Interviewer: The binder covers a sheet of strands on Streptomyces Beta-Ig-H3/fasciclin, where exposed valines, a leucine and a tyrosine lie beside acidic residues.

The target is: MPVSLPKSPRLRGAFVRGAAVTAAVAGGLALSAPTASAAVGDTAPSCVSRTVYSTPDGFDVLLENKCASQMSVKVIVDYGGDSNCYVMSKNTVQVFVYEGIFGSYHKTVLC

The starting minibinder is: QHLSEPERMLKIKLAMQVIQEIEDLMKQGKMTEKLQQRYLRILEDEFAADGDPDILQMIQNLKQRFAKYNKEQRKKNGGKNNQNQ

Here is the predicted structure of the unmutated complex.
């Protein structure tokens, strides 16, 4: 039969790719969140530390990768030019110097 | 206040990495006096705040290197600029 399928739910595709996603449940300790939030363009995780220093002509950002792996990140600037994508090994730092009186720090994202 | 020894050694390593970036910029001729002050602020505020003598020595050495670099840059640029290169 053919029958089996439905009840449950049927539509399975419906959501169920969650089956795989449910595999995400394995995240008890692994945390399902990591798999859901680590896409290019997303805000970088908090283990990428960022310290912003305001200056009269702009701002500087000190990035530190405290994560357990390499991270690729860039600084997004409102009303100004963003940084390049920095490929940062674990336990490294990168300085981004922004010059421009109209630009402001917005966020640090994965790239 | 007190960093564990591994944390202190990491902090020194990270300060050295910032200084290496500064050295690369000096080799490229891109280390303006404005940038020098901004990098010094970061090193002083983020790495030297607890008074680590190794980091303080690194910063003093860097300031001397900036002074030499600035003289060399003015010799190259001032001569040309002042004389309508």
């Amino acid at each position: 039969m053919p029958v089996s399928l439905p009840k449950s739910p049927r539509l399975r595709g419906a959501f169920v790719r969650g089956a795989a996603v449910t595999a995400a449940v394995a995240g008890g300790l692994a945390l399902s969140a990591p798999t859901a939030s680590a896409a290019v363009g997303d805000t970088a995780p908090s283990c990428v530390s960022r310290t912003v220093y305001s200056t009269p002509d702009g701002f500087d950002v000190l990035l530190e990768n405290k994560c357990a792996s390499q991270m690729s990140v860039k600084v997004i600037v409102d009303y100004g030019g963003d940084s390049n994508c920095y490929v940062m090994s674990k336990n490294t730092v990168q300085v981004f110097v922004y010059e421009g009186i109209f630009g402001s720090y917005h966020k640090t994202v994965l790239c | 206040q007190h960093l564990s020894e591994p944390e202190r050694m990491l902090k020194i390593k990270l300060a050295m990495q910032v200084i290496q970036e500064i050295e690369d910029l000096m080799k490229q001729g891109k280390m303006t006096e404005k940038l020098q002050q901004r990098y010094l602020r970061i090193l002083e505020d983020e790495f030297a705040a607890d008074g680590d003598p190794d980091i303080l020595q690194m910063i003093q050495n860097l300031k001397q290197r900036f002074a030499k670099y600035n003289k060399e840059q003015r010799k190259k640029n001032g001569g040309k600029n002042n004389q309508n290169q």

How do they meet?

Designer: The structures are computed, so every binding outcome is a prediction too, with nothing measured. The binder's first helix follows target Asn91 to Gln94. Its second covers target Tyr53, Leu62, Val95 and Val97 and reaches the target's acidic patch of Asp57, Asp60 and Glu99.

Interviewer: Each round makes replacements in the incumbent, the best binder so far. What comes of arginine in place of Lys34 and lysine in place of Leu35?

Designer: The pair is predicted to be tolerated, leaving the incumbent unchanged. Both second-helix positions keep their roles: arginine forms a salt bridge with target Asp57 as lysine does, and Lys35 rests on target Val97, presumably using its hydrocarbon stem to imitate leucine.

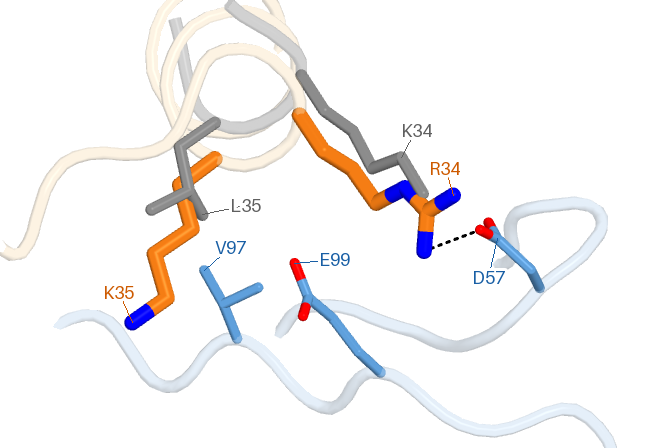
Arginine in place of Lys34 and lysine in place of Leu35, with old side chains gray, new ones orange, and target Asp57, Val97 and Glu99 blue. Throughout, dashed lines are the polar contacts of just the one model drawn; the description keeps to bonds found in a majority of the models.

Interviewer: And methionine in place of Glu21, with glutamate in place of Asp45?

Designer: This is predicted to be advantageous and becomes the incumbent. On the first helix, Glu21's hydrogen bond to target Gln94 gives way to methionine lying across target Val93, Gln94 and Val95. Either acid at 45 only grazes target Tyr53. A flexible nonpolar chain plausibly suits those valines, though neither replacement is tested alone.

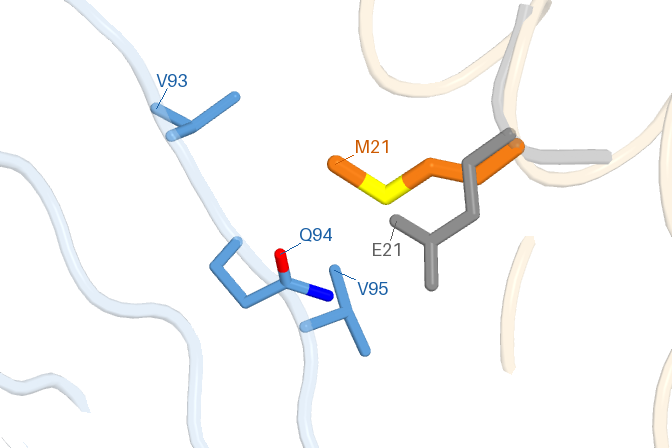
Methionine in place of Glu21, beside target Val93, Gln94 and Val95.

Interviewer: What about glutamine in place of Leu14 and proline in place of Ala49?

Designer: They are predicted to be severely damaging and are dropped. Leu14 nestles against target Glu64, Thr92 and Val93, while Ala49 sits in a loop without lasting target contact. The variant cannot be placed reliably, so contacts cannot distinguish lost nonpolar packing from a loop constrained by proline.

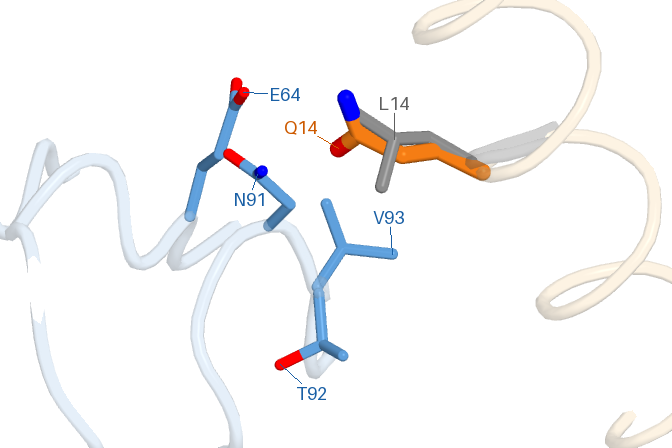
Glutamine in place of Leu14, overlaid on the earlier pose near target Glu64, Thr92 and Val93.

Interviewer: How does tyrosine in place of Leu35 fare with leucine in place of Tyr39?

Designer: The incumbent stays, as this exchange is predicted to be damaging. Tyr35 keeps the contact with target Val97 and adds a hydrogen bond to target Glu99. However, where Tyr39 covers target Val95 and Val97, leucine scarcely reaches the former, and binder Ile42 loses that valine too. The added bond may not repay the thinner packing.

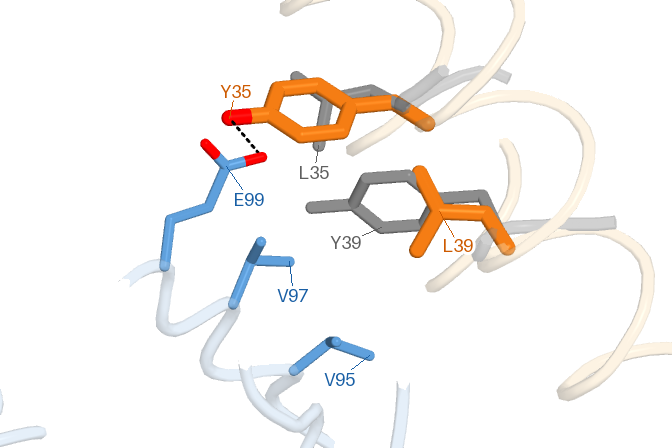
Tyrosine in place of Leu35 and leucine in place of Tyr39, with target Val95, Val97 and Glu99.

Interviewer: Take alanine in place of Val18 and leucine in place of Phe47.

Designer: That combination is predicted to be very damaging and is discarded. Val18 only brushes target Val93, as Phe47 does target Leu62, and the variant has no dependable placement. Such light contacts explain little; perhaps the larger side chains support the binder's own fold.

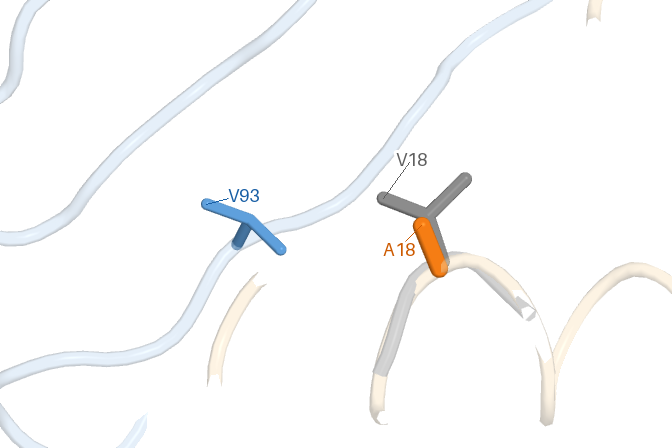
Alanine in place of Val18, superimposed on the earlier pose beside target Val93.

Interviewer: What follows from glutamate in place of Leu35 and asparagine in place of Arg38?

Designer: The round is predicted to be heavily damaging, so neither stays. In the incumbent, Leu35 touches target Val97. Arg38 lies against target Thr55, forms salt bridges with target Asp60 and Glu99, and hydrogen-bonds to the backbone of target Phe59 and Tyr98. The variant's position is uncertain, but removing a positive charge and adding a negative one probably suits this acidic patch poorly.

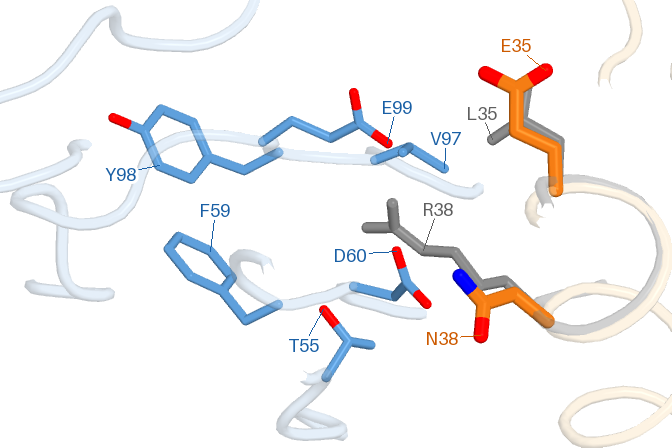
Asparagine in place of Arg38 and glutamate in place of Leu35, overlaid on the earlier pose near target Asp60, Val97 and Glu99.

Interviewer: And lysine in place of Arg38, with isoleucine in place of Glu45?

Designer: Together they are predicted to be damaging, and the incumbent holds. Lysine pairs with target Asp57 and Asp60 and hydrogen-bonds to target Thr55, but lacks arginine's backbone bonds and bridge to target Glu99. Ile45 meets target Tyr53 more fully than glutamate. I infer that charge alone cannot replace arginine's broad, hydrogen-bonding tip.

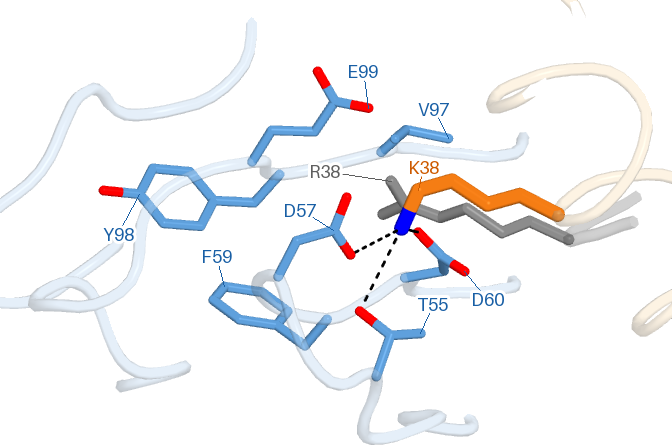
Lysine in place of Arg38, among target Thr55, Asp57, Asp60 and Glu99.

Interviewer: What of valine in place of Leu14 and arginine in place of Gln17?

Designer: These are predicted to be strongly damaging and are set aside. Leu14 and Gln17 both lean on target Thr92 and Val93, with Gln17 hydrogen-bonding to the latter's backbone. No trustworthy arrangement emerges for the variant. Valine may be too short, or arginine too bulky for glutamine's spot.

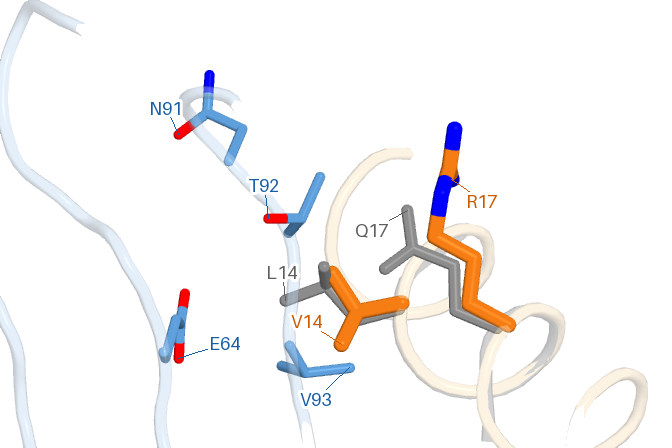
Arginine in place of Gln17 and valine in place of Leu14, laid over the earlier pose beside target Glu64, Thr92 and Val93.

Interviewer: How about asparagine in place of Lys13 and aspartate in place of Asn61?

Designer: The pair is predicted to be advantageous, and both carry forward. Position 13 skims target Asn91 before and after, while 61, on the third helix, has no persistent target contact either way. The binder's net charge shifts in the negative direction, but the contacts do not explain the gain.

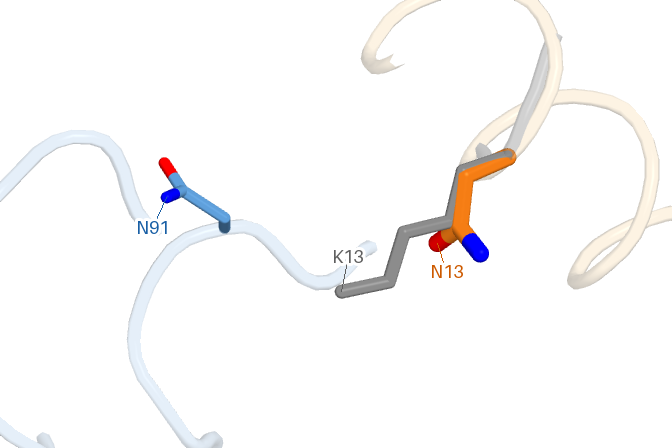
Asparagine in place of Lys13, near target Asn91.

Interviewer: Consider leucine in place of Lys34 and asparagine in place of Glu46.

Designer: This is predicted to be severely damaging and is not kept. Leucine forfeits the salt bridge to target Asp57. Asn46 retains a hydrogen bond to target Tyr53 and contact with target Leu62, but no longer packs against the tyrosine, and binder Ile42 loses target Val95. Lost charge pairing and looser packing could both contribute.

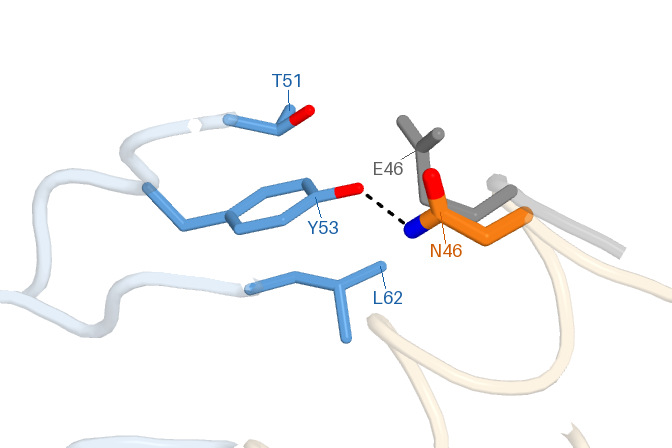
Asparagine in place of Glu46, with target Thr51, Tyr53 and Leu62.

Interviewer: What happens with arginine in place of Lys34 and histidine in place of Glu46?

Designer: They are predicted to be advantageous, giving a new incumbent. Arg34 bridges to target Glu99 as well as Asp57. His46 stays on target Leu62 but gives up target Tyr53, so that hydrogen bond appears dispensable. Wider charge pairing may help, as may removing an acid facing an acidic target. Arg34 brings no gain in its earlier pairing, so it cannot simply take the credit.

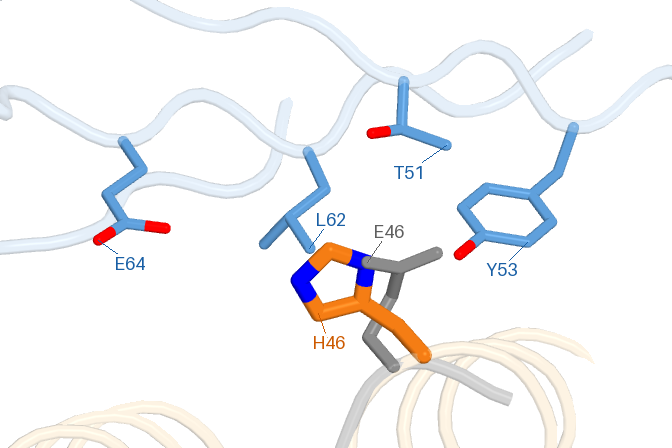
Histidine in place of Glu46, near target Tyr53, Leu62 and Glu64.

Interviewer: And threonine in place of Asn13, with asparagine in place of Tyr39?

Designer: That round is predicted to be very damaging, and both are dropped. Threonine loses a faint touch on target Asn91. Asn39 hardly reaches target Val95 and leaves target Val97, while binder Met21 loses target Val95 and binder Ile42 shifts from target Leu62 to Asp60. This suggests the tyrosine ring organizes the packing around it.

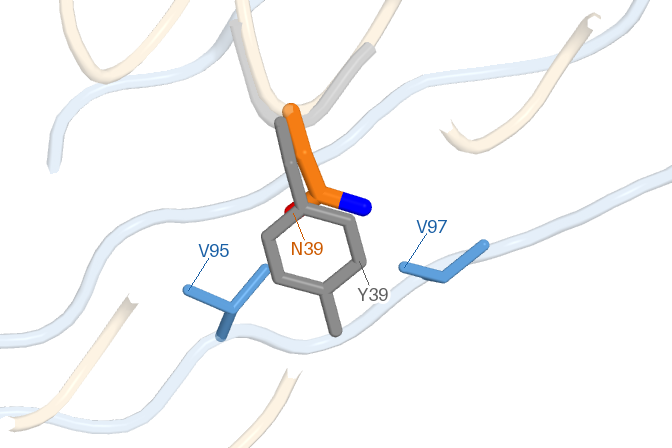
Asparagine in place of Tyr39, beside target Val95 and Val97.

Interviewer: Where does leucine in place of Arg38 lead, with lysine in place of Glu45?

Designer: The result is predicted to be heavily damaging, so the incumbent remains. Leucine touches target Asp60 and Val97 but cannot supply arginine's salt bridges or hydrogen bonds. Lys45 rests on target Tyr53, as Glu45 now does. Binder Tyr39 also loses target Val97, and binder Arg41 loses target Tyr53 and Ser54, so the disturbance seems to spread along the helix.

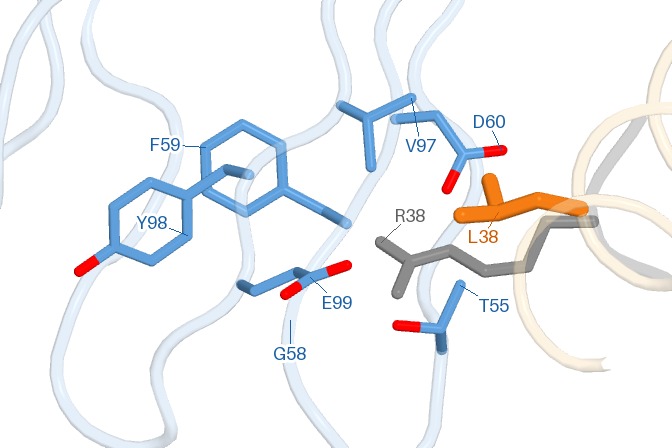
Leucine in place of Arg38, among target Asp60, Val97 and Glu99.

Interviewer: What about glutamine in place of Leu14 and aspartate in place of Glu45?

Designer: These are predicted to be tolerated, without displacing the incumbent. Gln14 keeps target Val93 and trades leucine's other packing for hydrogen bonds to target Glu64 and the backbone of target Asn91. Binder Gln17 loses its own bond to that backbone, and the shorter Asp45 only grazes target Tyr53. Gains and losses may cancel, which casts suspicion on proline in the earlier Gln14 round.

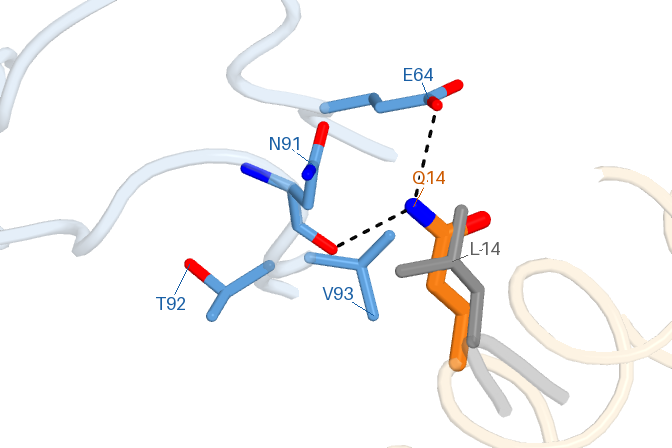
Glutamine in place of Leu14, with target Glu64, Asn91 and Val93.

Interviewer: Suppose we have glutamate in place of both Gln17 and Arg38.

Designer: The pair is predicted to be strongly damaging and is discarded. Both original residues hydrogen-bond to the target's backbone, and the variant has no reliable placement. Glutamate normally cannot donate such bonds, and at 38 it would probably repel target Asp60 and Glu99.

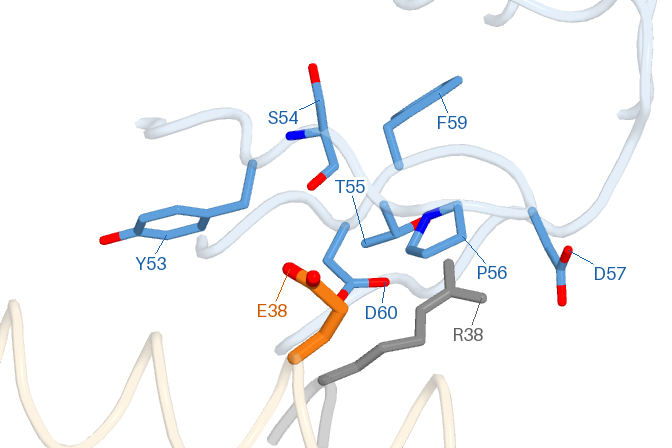
Glutamate in place of Arg38, overlaid on the earlier pose near target Thr55, Asp57 and Asp60.

Interviewer: And valine in place of Leu14, with histidine in place of Tyr39?

Designer: Together they are predicted to be severely damaging, and neither is kept. Val14 holds target Val93 but loses target Glu64 and Thr92, while His39 holds target Val95 but loses target Val97. Each smaller side chain apparently spans too little of the sheet.

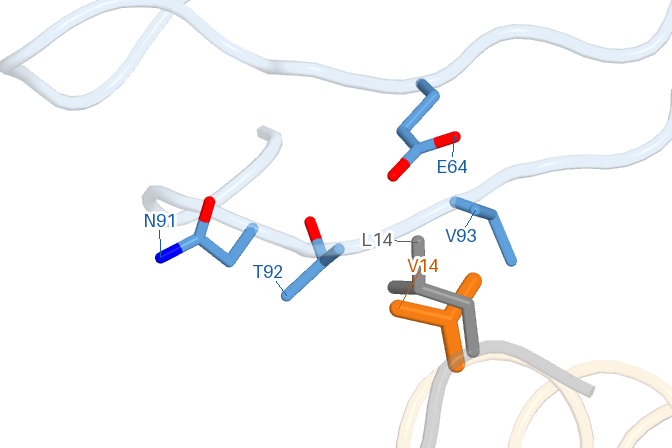
Valine in place of Leu14, beside target Glu64, Thr92 and Val93.

Interviewer: Which design comes out best?

Designer: The one carrying Asn13, Met21, Arg34, Glu45, His46 and Asp61. It is predicted to be far better than the start, with a confidently modeled interface.

Its sequence is: QHLSEPERMLKINLAMQVIQMIEDLMKQGKMTERLQQRYLRILEEHFAADGDPDILQMIQDLKQRFAKYNKEQRKKNGGKNNQNQ

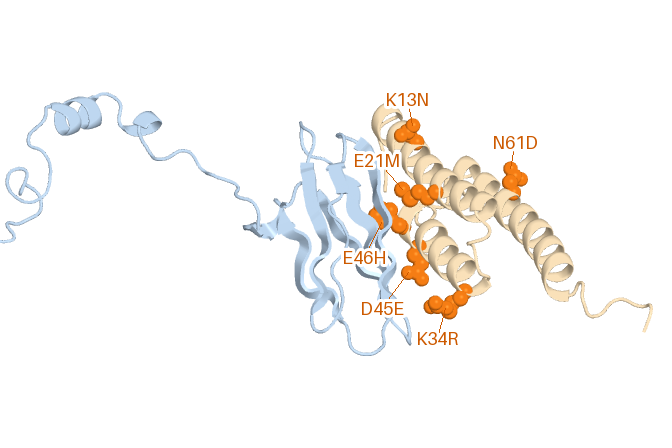
The whole final complex, with the target pale blue, the binder pale orange, and side chains that differ from the start as orange spheres.

Interviewer: So what does this target want from a binder?

Designer: The predictions favor nonpolar cover over the sheet and positive charge at the acidic patch, though paired replacements leave individual credit uncertain. On the binder's first helix, that means Gln17 bonding to the target's backbone, methionine at 21, and the reach of leucine or glutamine at 14. On the second, Leu35, Tyr39 and Ile42 cover the target's valines, His46 and Phe47 meet target Leu62, and arginines at 34 and 38 engage the acids.

They disfavor replacing Arg38, even with lysine, shrinking Tyr39, putting valine at 14, or removing the positive charge at 34. They also urge care with lightly contacting positions such as binder Val18 and Phe47, since a small footprint on the target does not make a residue free to change.